# Tuning a minibinder against a glutaredoxin-like protein

The target is a glutaredoxin-like protein from Unionidae.

Target sequence: MISLNQFRVLLAPLSFRLKTPAGLCSNDHCVRRLQLLMQMSTNSADKPLPKLFMFTKPQCGLCEEAKEVLKPYQHRFHFEEVNILLPENKEWFEKYRYEIPVFHFEGEFLMKYCVNTKVLETALKEYETFPL

Starting binder: QSDYELLKDPDWDKFHEFMVRFYLLLEQGKKEEAKRLFREFFKENLEKIGKKYGEFFERFGLPEFFRRFLQ

Co-folded model of the target and the binder:
Amino acid sequence: MISLNQFRVLLAPLSFRLKTPAGLCSNDHCVRRLQLLMQMSTNSADKPLPKLFMFTKPQCGLCEEAKEVLKPYQHRFHFEEVNILLPENKEWFEKYRYEIPVFHFEGEFLMKYCVNTKVLETALKEYETFPL
Amino acid sequence: QSDYELLKDPDWDKFHEFMVRFYLLLEQGKKEEAKRLFREFFKENLEKIGKKYGEFFERFGLPEFFRRFLQ
């Protein structure tokens, strides 16, 4: 009998993993580094907005729906769409052609298929509280 | 059919969107909603099941999974 788990494996997105929080440091040296970095972020200097990439294609209904969900957050990141059908993006096409929309945050995979606002909020808060 | 041509096919777009939404409902534990979505997609696209969507399902899905939802 075919199980839902077998179907899930074939088409399932990977479980989103939150970025490993730096707060898993277990010694005083690691804690002091985190404290120093946090102190640097309290300066009045503007921290650049984080980069959010969406891997997409023309005529992608899921991608347009995801952009609607992103609207309340648009002031908190620099948004860029990457069209995987363009020749210069062949490597992304090979990787993501069945997975769009896919999102990268600061160069790392974040989520796919839809915007998970909890995952996004966690990533934004982590970036915004981390020192330069 | 090349994968570039596939991603330009509106029928693939409908199939892909259905599979993603179905998976997301199952991941959220919304099994009855997923079953309704599956039945609605099947009814609305019955003519294509034996041709184009059947081919997509064989390539990207499990035919036996499909049978269980029809029962």

All structures and binding effects here are computed predictions, plausible but never measured.

## Helix 1 and the target's Leu85

Round 1 tried K8F+F57V on the starting binder. Lys8 grazed the target's Leu85, and Phe57 had no lasting target contact. The pair was predicted to be harmful, so the start remained the current lead. Phe8 did rest against Leu85, but any benefit may have been outweighed by shrinking Phe57, which could support the binder's fold.

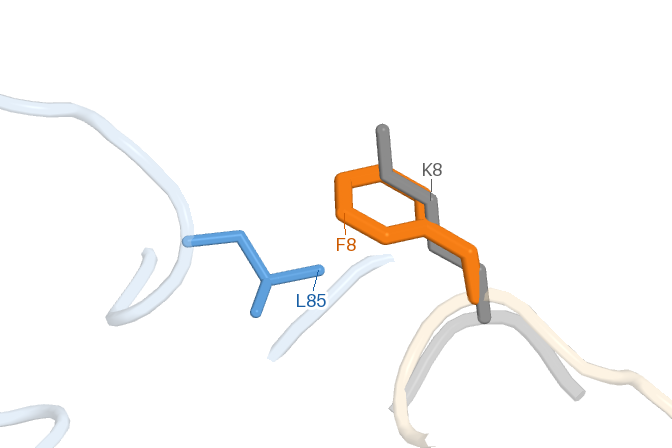
K8F beside the target's Leu85, with the old side chain gray, the new one orange and target residues blue. Dashes in these pictures mark polar contacts in a single prediction; the text follows the consensus of the predictions, so the two can differ.

Round 2 made L7S+R21Q. Leu7 lay against the target's Lys57, Leu85, Phe93 and Arg97, with a backbone hydrogen bond to Lys57, while Arg21 formed a salt bridge with the target's Glu65. The variant was far inferior by the score and could not be placed reliably. Losing either the nonpolar bulk or the charge pair could explain that.

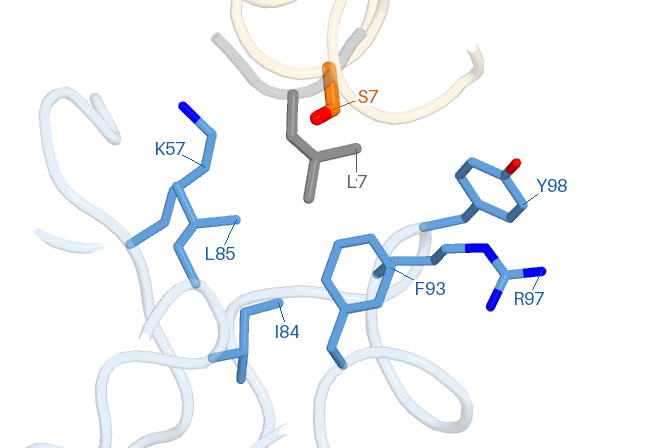
L7S, laid onto the earlier design's pose, near the target's Lys57, Leu85, Phe93 and Arg97.

## The face of helix 2

In round 3 came H16N+Y23F. His16 hydrogen-bonded to the backbone of the target's Tyr98 and touched its Ile100, and Tyr23 leaned on the target's Arg8 and Tyr113. Together the mutations were predicted to be very harmful, leaving the binding mode uncertain. The histidine's reach, the tyrosine's hydroxyl or both may have mattered.

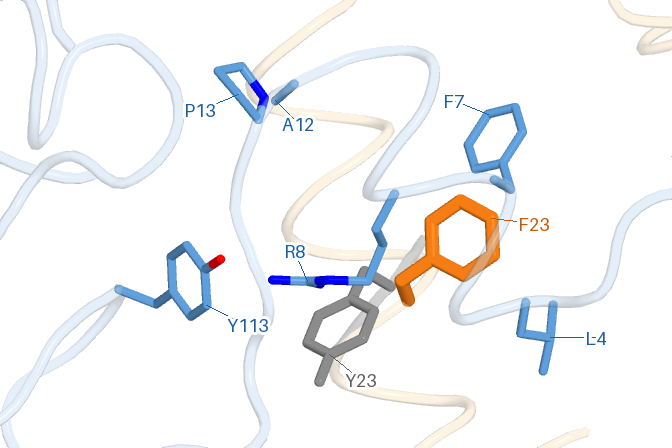
Y23F near the target's Phe7, Arg8 and Tyr113.

Round 4 combined M19E+E64R. Met19 nestled against the target's Phe7 and Leu11, whereas Glu64 made no regular contact. By the score this design was much inferior, with no dependable placement. The likelier cause was a carboxylate pushed against nonpolar side chains, where it would give up water for little return.

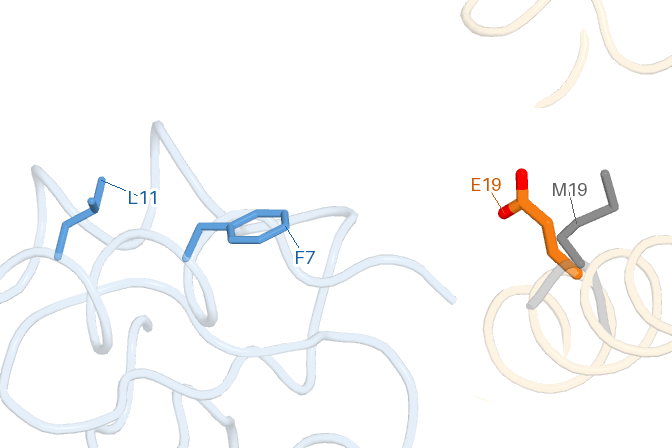
M19E beside the target's Phe7 and Leu11.

## Around the target's Phe93, Arg97 and Tyr98

Round 5 tested L7Y+F69I, changing the leucine amid the target's Lys57, Leu85, Phe93 and Arg97, and a phenylalanine with no persistent target contact. The prediction was strongly harmful, and no trustworthy complex emerged. Tyrosine may have been too large for the leucine's niche, though Ile69 could also have disturbed the fold.

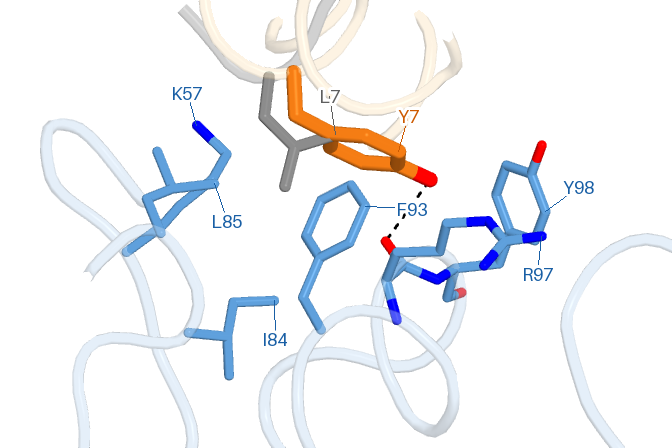
L7Y among the target's Lys57, Leu85, Phe93 and Arg97.

Round 6 introduced L6A+F22L. Leu6 brushed the target's Tyr98, and Phe22 sat against its Phe7. The result was inferior by the score. Neither smaller residue held a contact, and the binder shifted: its Phe56 and Arg59 met the target's Tyr98, while its Asp3 stopped packing against Arg97. Shorter side chains probably left gaps.

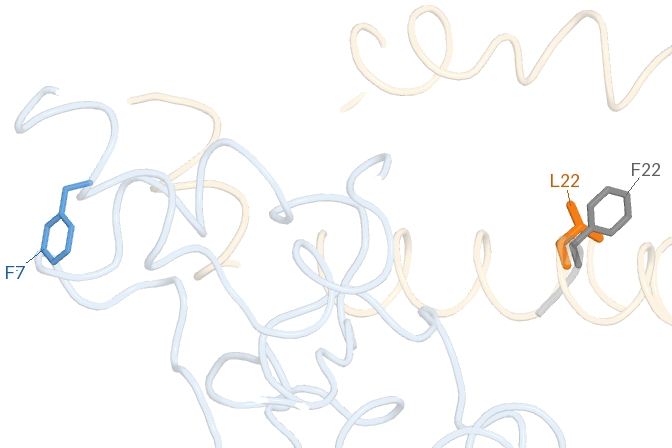
F22L beside the target's Phe7.

Round 7 paired L7D+E64Q, again replacing the leucine next to the target's Leu85 and Phe93, along with the non-contacting Glu64. This was predicted to be very harmful, and the binder's position was unresolved. Small polar, aromatic and acidic replacements for Leu7 had now all fared badly, suggesting a snug hydrophobic site, although none was tested alone.

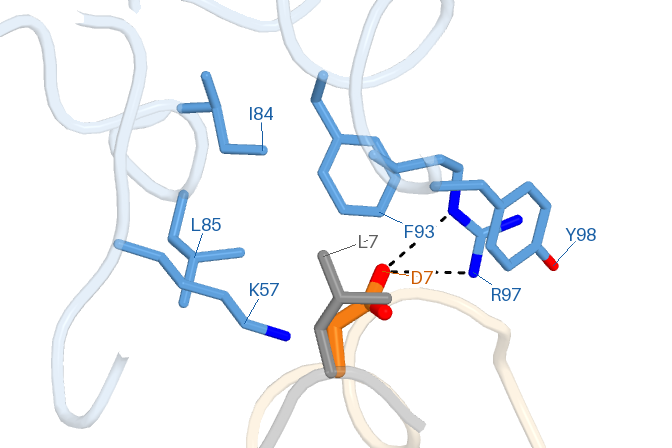
L7D among the target's Lys57, Leu85, Phe93 and Arg97.

For round 8 the mutations were D3Y+Y23Q. Asp3 touched the target's Phe93, made a salt bridge with its Arg97 and hydrogen-bonded to its Tyr98; Tyr23 lay on the target's Arg8 and Tyr113. Far inferior by the score, the variant had no convincing pose. It had given up both a charge pair and a broad aromatic surface, and either loss might have sufficed.

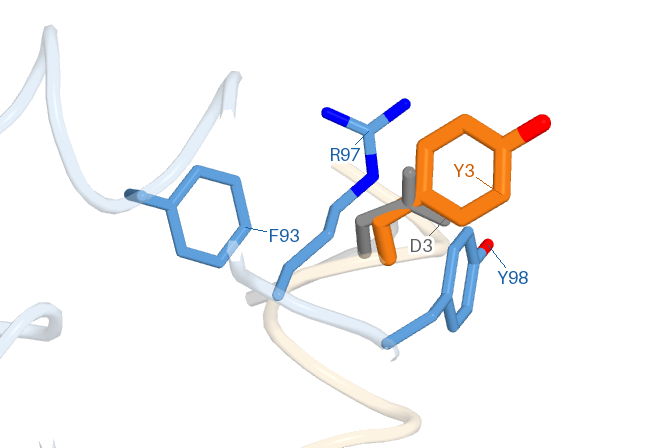
D3Y near the target's Phe93, Arg97 and Tyr98.

## Beside the target's Leu62 and Leu85

Round 9 brought L6M+E17V. Leu6 only skimmed the target's Tyr98, and Glu17 rested on its Leu62. The pair was predicted to be helpful and became the current lead. Both new residues kept those contacts. The binder's Asp13 gained packing against the target's Cys60 and a hydrogen bond to the Gly61 backbone, and Phe56 reached the target's Tyr98, though Leu24 left its Cys114. Removing an acid beside nonpolar Leu62 plausibly helped, but Met6 may share the credit.

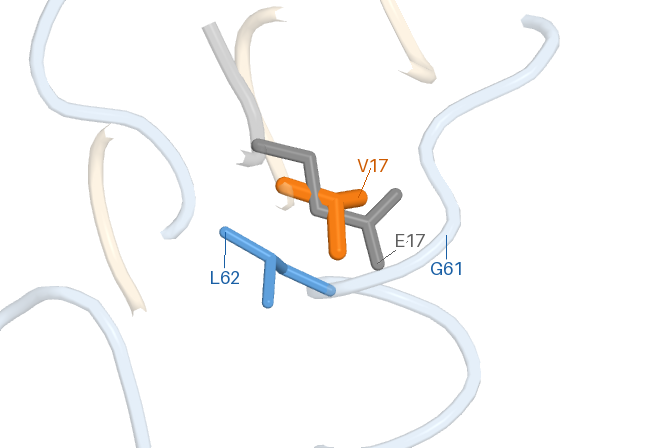
E17V beside the target's Gly61 and Leu62.

Round 10 applied K8A+F22L to that lead. Lys8 lightly touched the target's Gln59 and Leu85, and Phe22 met its Phe7. The design proved inferior by the score. Ala8 grazed only Gln59, and Leu22 again lost Phe7. Minor contacts shifted elsewhere, but the repeat of round 6 pointed toward the missing ring.

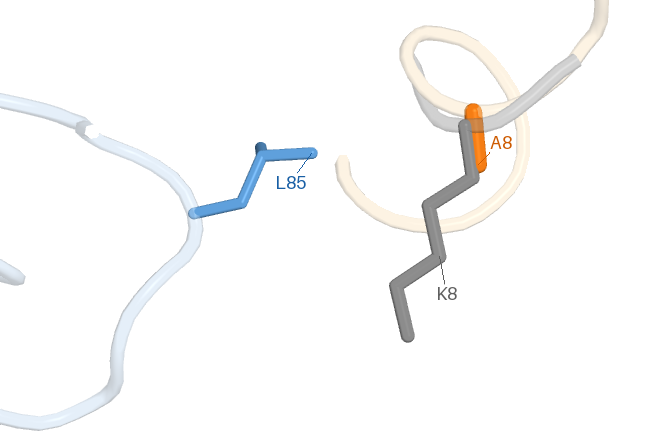
K8A near the target's Leu85.

Round 11 used K8A+Y53F, trimming the same lightly engaged lysine and changing a loop tyrosine that had no stable target contact. This version was superior by the score and took over as the current lead. Ala8 skimmed the target's Gln59 and Leu85, while Phe53 stayed uninvolved. The binder's Asp3 gained packing on the target's Phe93, and Tyr4 lost a hydrogen bond to the Leu85 backbone. These changes hardly explain the gain, but they came with Ala8 in place, making F22L the likelier problem in round 10.

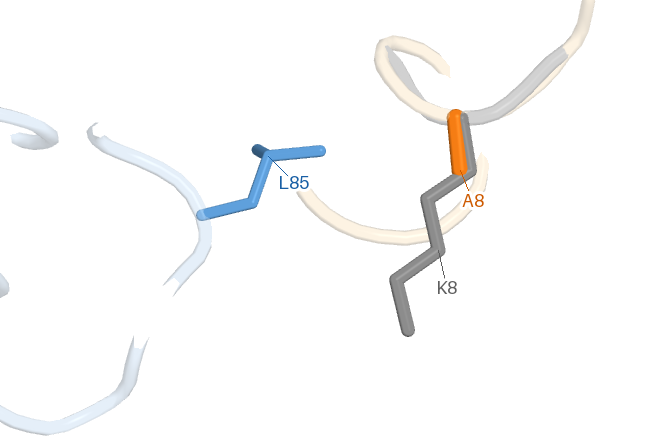
K8A beside the target's Leu85.

## The target's N-terminal stretch

Round 12 made L24W+F65Y. Leu24 just reached the target's Leu14, and Phe65 covered its Ile2, Ser3, Leu4 and Phe7. The mutations were predicted to be highly harmful. Trp24 settled on Leu14, but Tyr65 retained only Leu4. The binder's Phe22 also lost Phe7, and its Glu27 traded a salt bridge with the target's Arg8 for contact with Pro13. Added bulk or the new hydroxyl may have pried this patch apart.

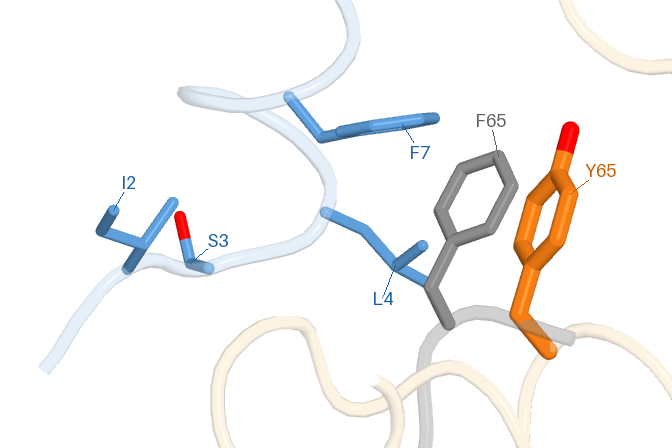
F65Y near the target's Ile2, Ser3, Leu4 and Phe7.

Round 13 tried Y23I+F53Y, the latter restoring the non-contacting loop tyrosine. Tyr23 by now spanned the target's Phe7, Arg8, Leu11 and Tyr113. The outcome was far inferior by the score. Ile23 held none of these, and the binder's Glu27 lost its bridge to Arg8. A short, branched side chain probably could not replace the tyrosine's reach, though the reversion may have contributed.

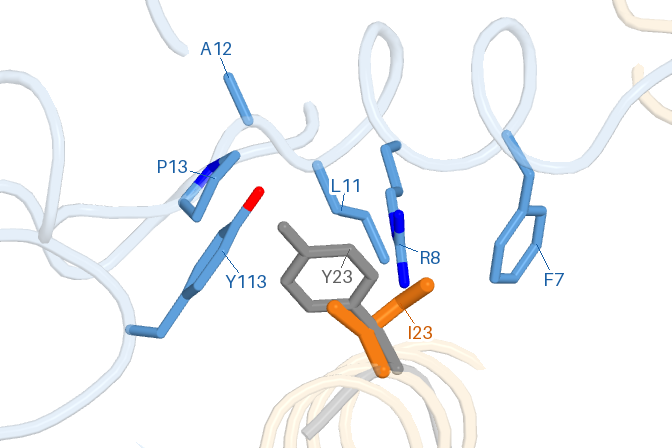
Y23I near the target's Phe7, Arg8, Leu11 and Tyr113.

## The interface rim and helix 3

In round 14, Y4E+V17K replaced a tyrosine lying on the target's Leu85 and Phe93 and the valine on its Leu62. The pair was predicted to be harmless, about level with the current lead, which stayed. Glu4 kept Phe93 but sat near the target's like-charged Glu94, while Lys17 lay along Gly61 and Leu62, presumably using its hydrocarbon stem. Both sites may be tolerant, or a gain may have offset a loss.

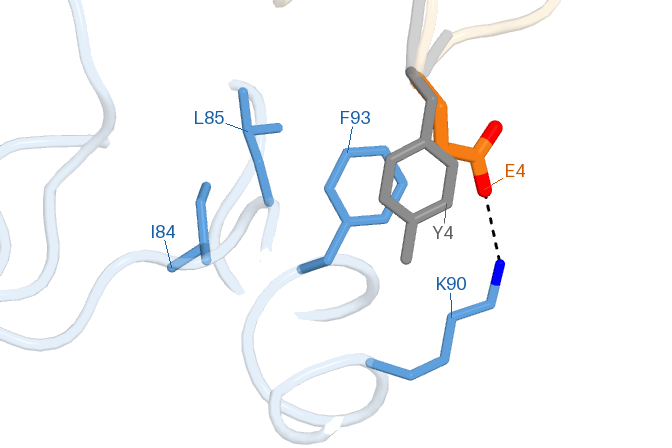
Y4E near the target's Leu85 and Phe93.

Round 15 combined R21Q+F22E, altering the partners of the target's Glu65 and Phe7, respectively. It was markedly inferior by the score. Neither replacement kept a contact, the binder's Met19 and Tyr23 also came off Phe7, and His16 switched its hydrogen bond from the target's Ile100 backbone to Tyr98. An acid probably disrupted the hydrophobic cluster, compounding the lost salt bridge.

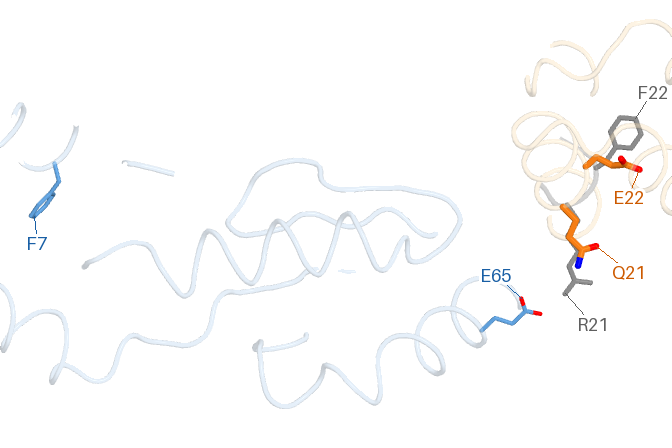
R21Q+F22E beside the target's Glu65 and Phe7.

Round 16 tested F42Q+K48R, two helix 3 positions without sustained target contact. Predicted to be helpful, the pair became the current lead. Neither new residue engaged the target, and the binder's Leu62 and Phe65 lost contact with the target's Phe7 and Leu4, respectively. The contacts do not account for the improvement.

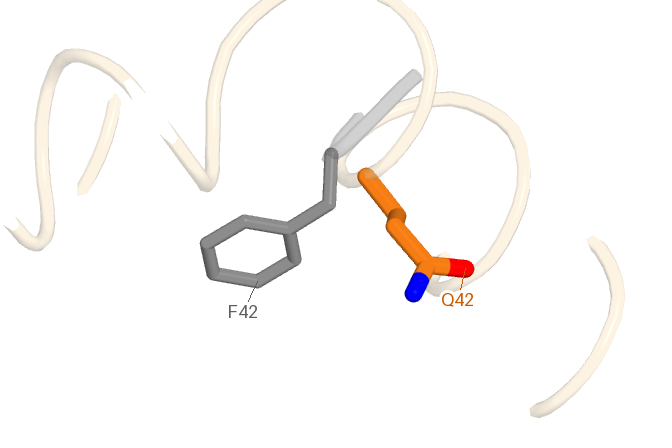
F42Q, with no target residue close enough to be drawn.

## What this target wants

The best design carried L6M+K8A+E17V+F42Q+K48R+Y53F. It was far superior to the start by the score, with a confidently predicted interface.

Final binder: QSDYEMLADPDWDKFHVFMVRFYLLLEQGKKEEAKRLFREFQKENLERIGKKFGEFFERFGLPEFFRRFLQ

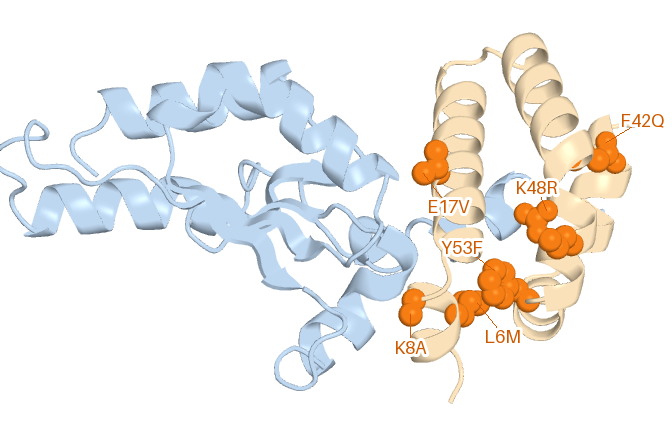
The whole final complex, with the target pale blue, the binder pale orange and side chains that differ from the start as orange spheres.

Mutations always came in pairs, so individual preferences are inferences. The predictions favor a hydrophobic cluster around the target's Phe7, built from the binder's Met19, Phe22, Tyr23 and Phe65. They also favor leucine at binder position 7, against the target's Lys57, Leu85 and Arg97. The binder's Trp12, Phe56 and Phe60 covered the target's Tyr98, and Val17 and Val20 covered its Leu62, though of these only position 17 was varied.

The favored polar contacts are salt bridges from the binder's Asp3, Arg21 and Glu27 to the target's Arg97, Glu65 and Arg8, respectively, plus hydrogen bonds from the binder's Asp13 and His16 to the target's backbone.

The predictions argue against acids at binder positions 7, 19 and 22, resizing Leu7, shrinking Phe22, replacing Tyr23, or enlarging positions 24 and 65 together. Positions 4, 6, 8 and 17, and some away from the interface, appear to leave more room for change.